# Pairing with an Exposed Strand: A Study Guide to One Designed Interface

How does a small protein hold on to the edge of a β-strand? The strand's backbone wants hydrogen-bonding partners, which a strand in the binder can supply. The side chains around it are a mixed company, though: greasy patches lie beside positive and negative charges, so each binder position must suit its own neighbor.

The target here is a DUF971 domain-containing protein from a Chloroflexota bacterium, and the binder is a 67-residue miniprotein. Structures and outcomes alike come from calculation; nobody has tested these effects at the bench.

Target sequence: MVEIMWEDGAHTTYTGEQLRWACPCAECRGEAGLPGRLSRVKALSAEELRVQDVTLVGQYALQIAFESGHATGLYTFNYLRRHLMQ

Starting binder: GLPPDDLHVIIYAKRPGGSPFSEEEIRRLAEEVARRYRDYEIERVERFIDPDGWQFLFIRLRRRANQ

Predicted complex (target, then binder):
């Protein structure tokens, strides 16, 4: 789970499931008009939804590794503010 | 409910131009997090500023091994 405590008192929480379904990498979301892998499945296993590690990338993003081995998503703090807070 | 996560990340965010996270503030926030998440052990604490000028305190928690 990832929680962000914003200075204005807002508190946002992202579960592993929310993060996995929102993965911004090209494989998951698709690119160039091609559907991503996640648009073609209805459910994911528990290990695909459980967060294994979270690391900082270049002081601008989180890299989130899932227990399944999927770790290609980079979640910028801008992306987290705009996409998952709302 | 779902099984408890092994990893939990808490991030404190300050708008651009705010006061830096002081060493005392970092210690206070880390102690509060440790009290709130008693089944977890703090594994890493990092402070940084992103390209938009937002200041962050990143706290990574790992679920404790068997007691």
């Amino acid at each position: 789970m990832v929680e962000i405590m914003w200075e204005d008192g807002a508190h946002t929480t992202y579960t592993g499931e929310q993060l996995r379904w929102a993965c911004p990498c090209a494989e998951c979301r698709g690119e160039a008009g091609l559907p991503g892998r996640l648009s073609r499945v209805k459910a994911l296993s528990a290990e695909e939804l459980r967060v294994q590690d979270v690391t900082l990338v270049g002081q601008y993003a989180l890299q989130i590794a899932f227990e399944s081995g999927h770790a290609t998503g980079l979640y910028t703090f801008n992306y987290l503010r705009r996409h998952l807070m709302q | 409910g779902l099984p408890p996560d092994d990893l939990h990340v808490i991030i404190y965010a300050k708008r651009p131009g705010g006061s830096p996270f002081s060493e005392e503030e970092i210690r206070r926030l880390a102690e509060e997090v440790a009290r709130r998440y008693r089944d977890y052990e703090i594994e890493r604490v990092e402070r940084f500023i992103d390209p938009d000028g937002w200041q962050f305190l990143f706290i990574r928690l790992r679920r404790r091994a068997n007691q």

In the starting model, the binder's strand 1 (L7 to K14) runs along the target's first strand (M1 to E7), sharing backbone hydrogen bonds. The binder's leading loop sits near target R50, and its strands 2 and 3 cover target L56, L62, F77 and R81. Each step below is compared with the reference, meaning the best design so far.

## Strand 1 against the target's first strand

Step 1. Would the H8I + Y37F variant, changed on strand 1 and in a loop, bind the target less well than the reference?

Result: No, it is predicted to bind better. Binder H8 lies against target M1, and I8 keeps that contact. Y37 gives up its hydrogen bond to target E3, and F37 packs on M1 instead. Binder D50 also loses its salt bridge with target R81. A likely reason for the gain is that two hydrophobic side chains suit the methionine better, though the swaps aren't separated. Both join the reference.

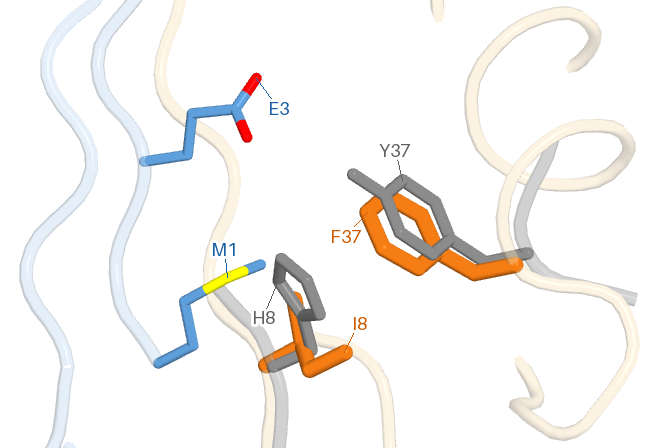
Close-up of H8I and Y37F with target M1 and E3; the old side chains are gray, the new ones orange and the target's residues blue. Only one of the repeated predictions is pictured each time, with dashes for its possible hydrogen bonds; the description keeps to bonds found in a majority of the models.

Step 2. Can you tell me, please, whether predicted binding gets worse or better with L7V, at the start of strand 1?

Result: Better, most likely. L7 shares a backbone hydrogen bond with target M1 and packs on D53. V7 loses that bond but packs on target Q52, D53 and V54. Nearby, the side chain of binder D5 now bonds to the backbone of target V51, and D6 pairs with V51 backbone to backbone. The salt bridge from binder R60 to target D53 is lost. Perhaps the smaller side chain lets the loop settle closer. L7V joins the reference.

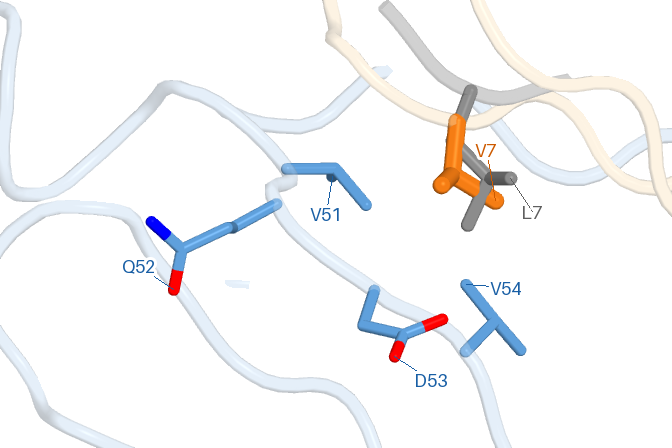
Close-up of L7V with target V51, Q52, D53 and V54.

Step 3. Which direction does predicted binding move with I8Q + Y12F, both on strand 1?

Result: Downward, by the model's estimate. Q8 still meets target M1, and F12 still packs on target M5 as Y12 does. The losses are in the loop: D5 lets go of target V51, L2 leaves target L49, and D6 comes near target E67, where like charges repel. A polar amide probably suits M1 less well than isoleucine does, but this pair alone can't say which swap matters. The reference stays as it was.

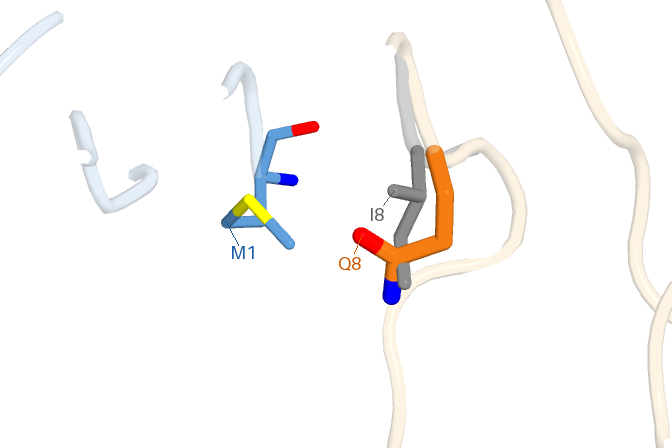
Close-up of I8Q with target M1.

## Strands 2 and 3 and the loops beside them

Step 4. Say we engineered F37L + E46D into the binder, one in a loop and one on strand 2. Gain, loss, or no real change in predicted binding?

Result: Loss, according to the model. F37 packs on target M1, while L37 finds no lasting partner on the target. E46 rests against target L56, and the shorter D46 hardly reaches it. Binder R60 regains its salt bridge with target D53, which evidently doesn't make up the difference. Both swaps shrink a side chain, and lost reach is a plausible cause. The reference is unchanged.

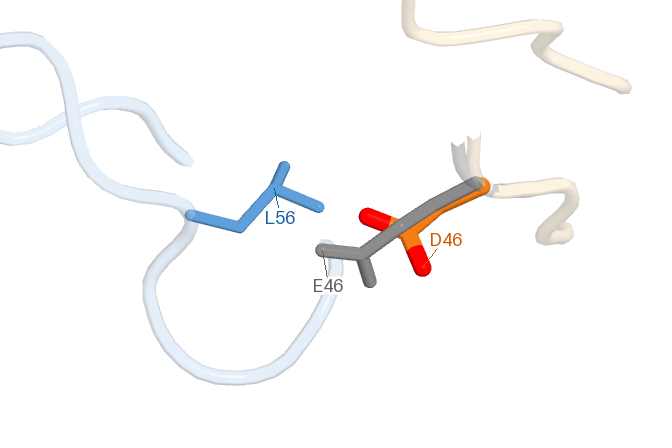
Close-up of E46D with target L56.

Step 5. Were the binder to carry D5N + D50E, in the leading loop and on strand 2, how would it fare against the reference?

Result: Likely far worse. The side chain of D5 bonds to the backbone of target M1 and V51; N5 only grazes M1. Binder D6 loses its backbone pairing with V51, and L2 loses target A46 and L49. Meanwhile E50 gains packing on target F77. The damage gathers around the loop, so losing the charge at position 5 is a reasonable suspect, but D50E isn't cleared. Neither swap is kept.

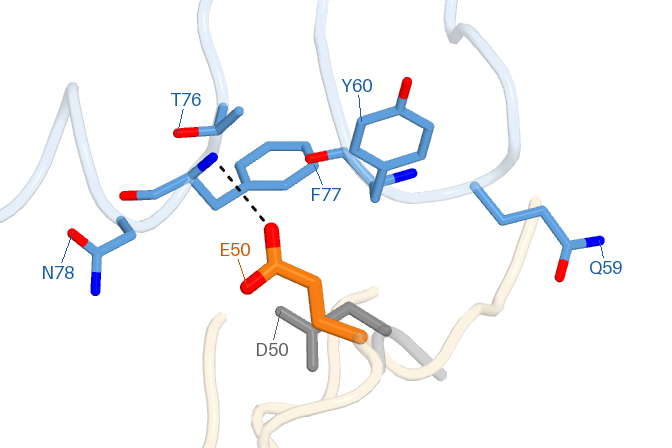
Close-up of D50E with target Q59, Y60, T76, F77 and N78.

Step 6. Would the R60K variant, on strand 3, bind less well than the reference?

Result: No, about as well, by prediction. The side chain of R60 bonds to the backbone of target V54. K60 does the same and adds a salt bridge with target D53. Both side chains are long and positively charged, which probably explains the even result. The reference keeps R60.

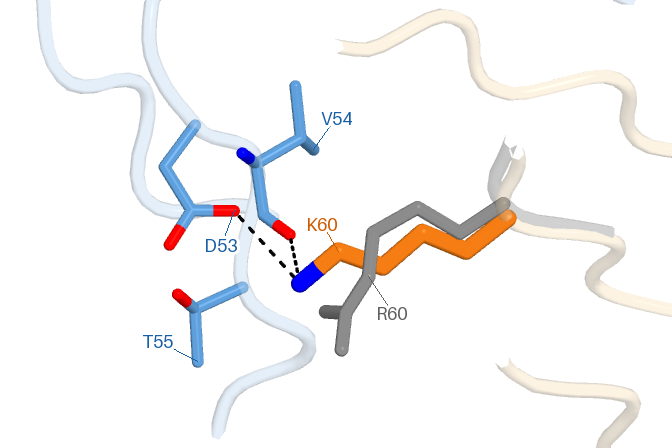
Close-up of R60K with target D53, V54 and T55.

## The leading loop and its neighbors

Step 7. Can you tell me, please, whether predicted binding gets worse or better with D6L + F48I, in the leading loop and on strand 2?

Result: Most likely neither. D6 forms a salt bridge with target R50, which L6 can't, yet L6 packs on R50 and Q52 and keeps the backbone pairing with target V51. I48 holds the same target neighbors as F48: L56, Q59 and F77. Packing may stand in for the lost charge pair, although one swap could also be masking the other. The reference is unchanged.

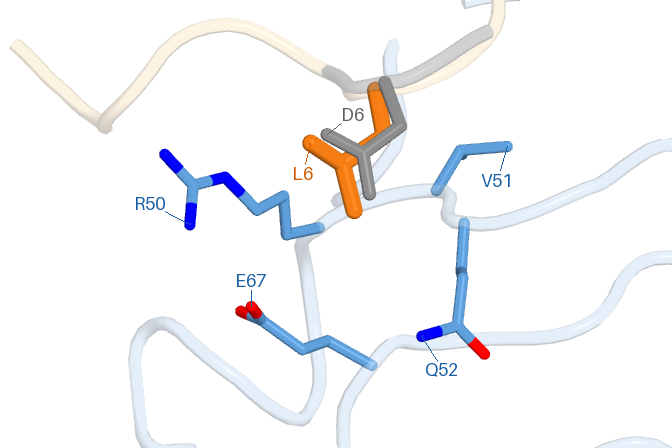
Close-up of D6L with target R50, V51, Q52 and E67.

Step 8. Which direction does predicted binding move with D5P + F48Y, at the leading loop and strand 2?

Result: Downward, the calculation suggests. Y48 keeps all of F48's packing partners. P5, however, has no side-chain group for hydrogen bonding, and D5's bonds to the backbone of target M1 and V51 disappear. D6 again loses its pairing with V51, and L2 its contacts with A46 and L49. The loop looks the likelier source, though the swaps came together. The reference stands.

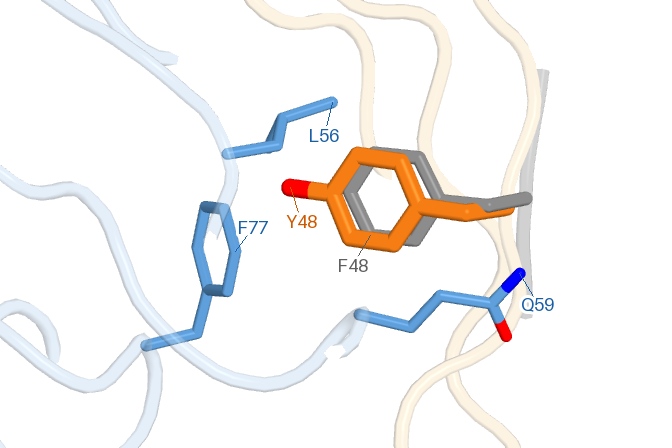
Close-up of F48Y with target L56, Q59 and F77.

Step 9. Say we engineered D5E + I10K into the binder, in the leading loop and on strand 1. Gain, loss, or no real change in predicted binding?

Result: Loss, in the model's view. K10 keeps I10's contact with target E3 and adds a salt bridge to it. E5 retains the acid and its bond to the backbone of target M1, but not its hold on V51, and D6's backbone pairing with V51 goes too. Glutamate is longer than aspartate, so size as well as charge may matter here. Neither swap enters the reference.

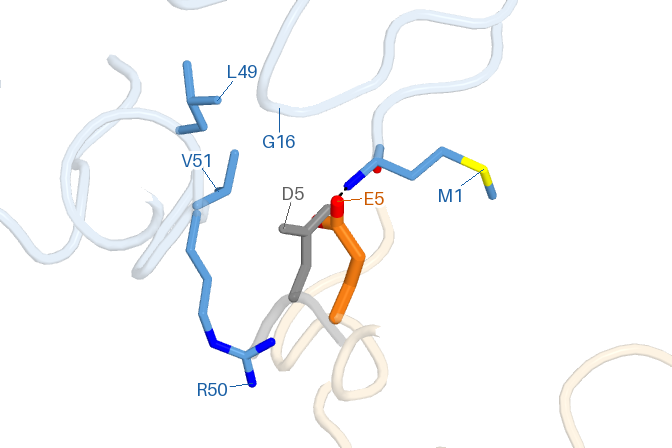
Close-up of D5E with target M1, G16, L49, R50 and V51.

## Facing the strand and the aromatic patch

Step 10. Were the binder to carry V9I + F56Y, on strands 1 and 3, how would it fare against the reference?

Result: Likely worse. On the spot, little seems amiss: I9 keeps its backbone pairing with target M1 and E3 and adds packing on V2, while Y56 still packs on target F77 and gains a hydrogen bond to R81. Yet D5 and D6 both lose their bonds to target V51. The local contacts don't explain why, and the pair leaves the blame unassigned. The reference is unchanged.

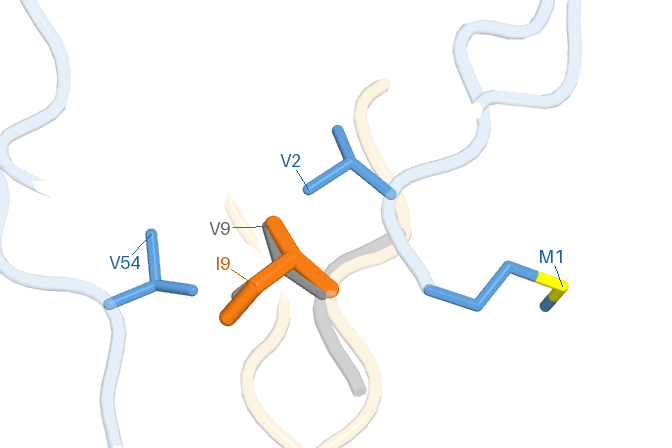
Close-up of V9I with target M1, V2 and V54.

Step 11. Would the Y12F variant, on strand 1, bind less well than the reference?

Result: No, the prediction is about as well. Y12 and F12 both pack on target M5. The hydroxyl has no recorded partner on the target, so its removal probably costs little. This also casts light on step 3: with Y12F roughly neutral alone, I8Q becomes the likelier cause of that loss. The reference keeps Y12.

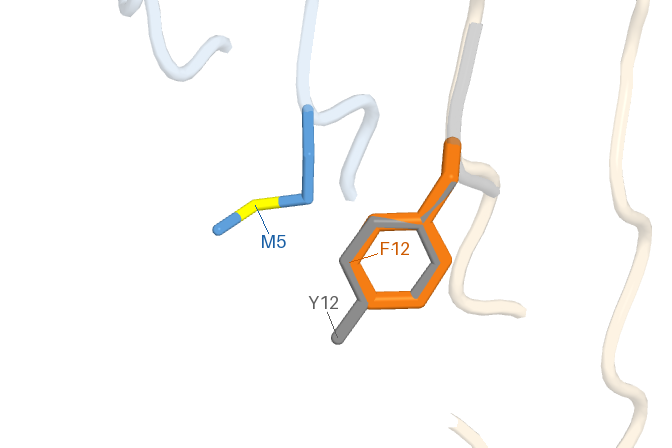
Close-up of Y12F with target M5.

Step 12. Can you tell me, please, whether predicted binding gets worse or better with A13S + E46S, on strands 1 and 2?

Result: Worse, most likely, and by a large margin. S13 keeps A13's backbone pairing with target M5 and E7 and its packing on W6, and its side chain adds a bond to the backbone of M5. S46, much shorter than E46, hardly meets target L56. That one weakened contact seems too small to account for so large a drop, so the cause stays open. The reference stands.

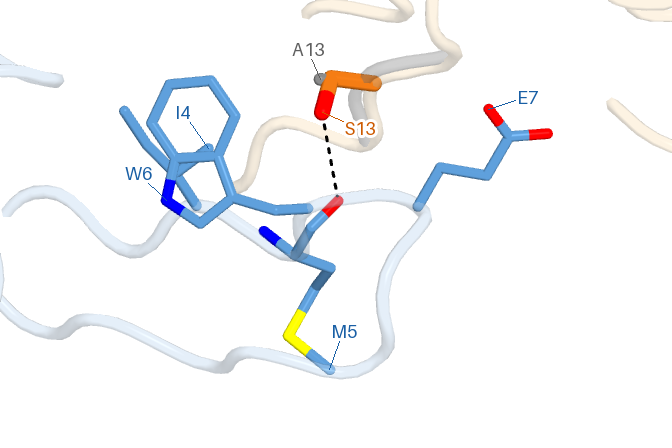
Close-up of A13S with target I4, M5, W6 and E7.

## Strand 3, then strand 1 and the loops again

Step 13. Which direction does predicted binding move with W54Y + F56M, both on strand 3?

Result: Upward, by the model's reckoning. Y54 keeps W54's packing on target W6 and R81, and M56 keeps F56's packing on F77. Elsewhere, binder I11 loses target I4, and R15 loses its backbone bond to E7. The contacts therefore don't show where the gain arises; slimmer side chains may simply fit better. Both swaps join the reference.

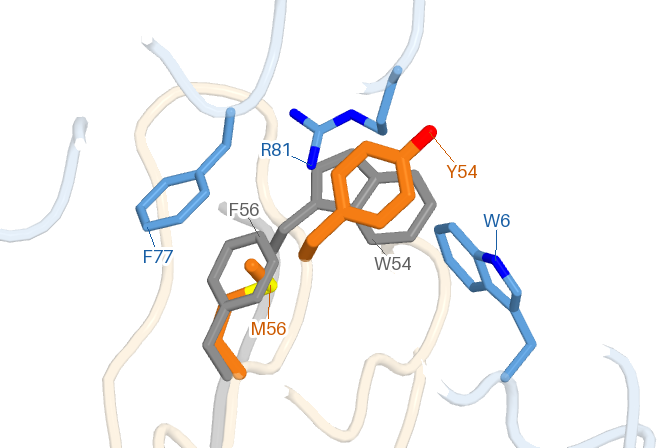
Close-up of W54Y and F56M with target W6, F77 and R81.

Step 14. Say we engineered D5E + D52E into the binder, one in each of two loops. Gain, loss, or no real change in predicted binding?

Result: Loss, as computed. E52 keeps D52's hydrogen bond to target N78 and salt bridge with R81, and adds another with R82. E5 bonds to the backbone of target M1 and G16 but leaves V51, and D6's pairing with V51 goes as well. The extra charge pair apparently doesn't compensate. The reference is unchanged.

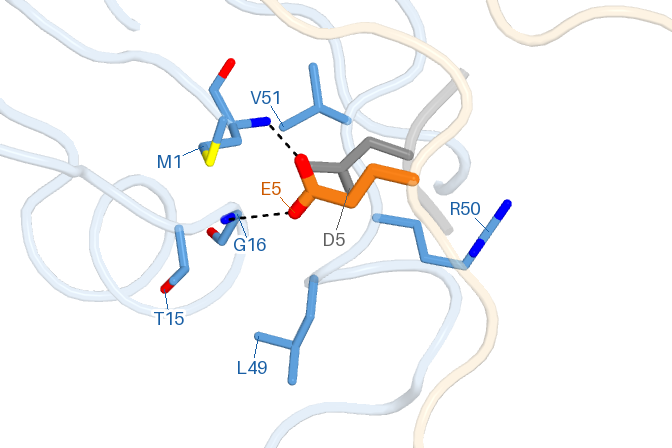
Close-up of D5E with target M1, T15, G16, L49, R50 and V51.

Step 15. Were the binder to carry D5E + I10P, in the leading loop and on strand 1, how would it fare against the reference?

Result: Likely worse. This time E5 keeps its bond to the backbone of target V51 but loses M1, and D6 again loses its pairing with V51. P10 still packs on target E3, while I11 trades F77 for I4. Proline has no backbone N–H to offer and often disturbs strands, so either swap could be at fault. The reference stands.

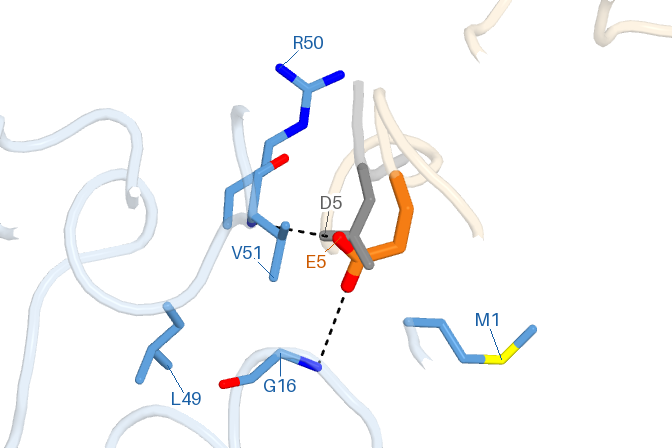
Close-up of D5E with target M1, G16, L49, R50 and V51.

Step 16. Would the A13F + R62Y variant, on strands 1 and 3, bind less well than the reference?

Result: No, about as well, by prediction. F13 packs on target I4, W6, E7 and F77, far more than A13 does, but loses its backbone pairing with E7. Y62 can't replace R62's salt bridge with target D53. Added packing and lost charge pairing may roughly cancel. The reference is unchanged.

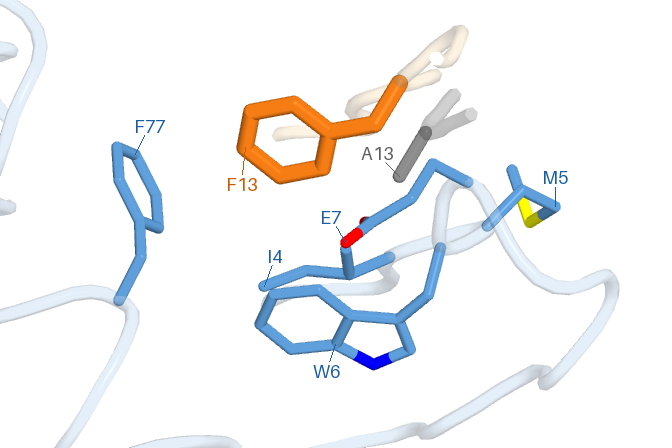
Close-up of A13F with target I4, M5, W6, E7 and F77.

The overall best is therefore the design from step 13, carrying H8I, Y37F, L7V, W54Y and F56M. It is predicted to bind far better than the start.

Final binder: GLPPDDVIVIIYAKRPGGSPFSEEEIRRLAEEVARRFRDYEIERVERFIDPDGYQMLFIRLRRRANQ

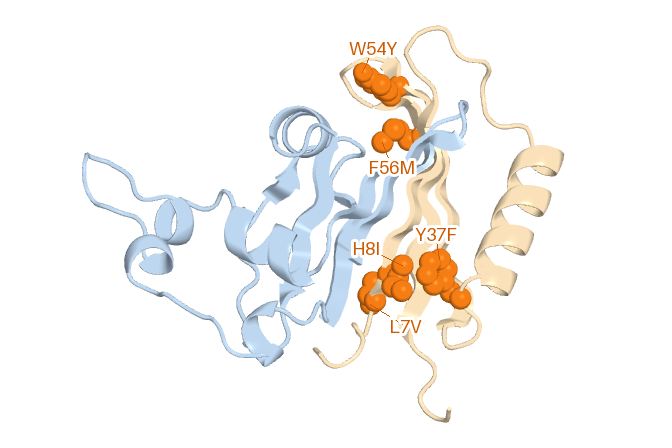
The whole final complex, target pale blue and binder pale orange, with the side chains that differ from the start as orange spheres.

## What this target wants from a binder

The predictions favor a strand that pairs with target M1 to E7 and carries modest hydrophobic side chains. V7 is the clearest case, since it improves the design alone. I8 and F37 suit M1, though they arrive together; their replacements, Q8 and L37, appear only in losing pairs. Position 12 accepts tyrosine or phenylalanine.

In the leading loop, aspartate at position 5 looks worth keeping. Asparagine, proline and glutamate there all fall in losing pairs, and each time D6 loses its backbone pairing with V51. No variant tests position 5 alone, so this remains a strong suspicion. At position 6, the acid itself seems less essential, since leucine appears in a neutral pair.

On strand 3, Y54 and M56 together suit W6, R81 and F77, and position 60 wants a long positive side chain, arginine or lysine. On strand 2, position 48 wants a hydrophobic side chain to cover L56 and F77. Shortening E46 is best avoided, but with doubt: it occurs only in losing pairs, yet step 16 loses the same contact with L56 at no clear cost.

Finally, be wary of trading the loop's hold on V51 for a new salt bridge elsewhere. Steps 9 and 14 both gain one, and both are predicted to lose.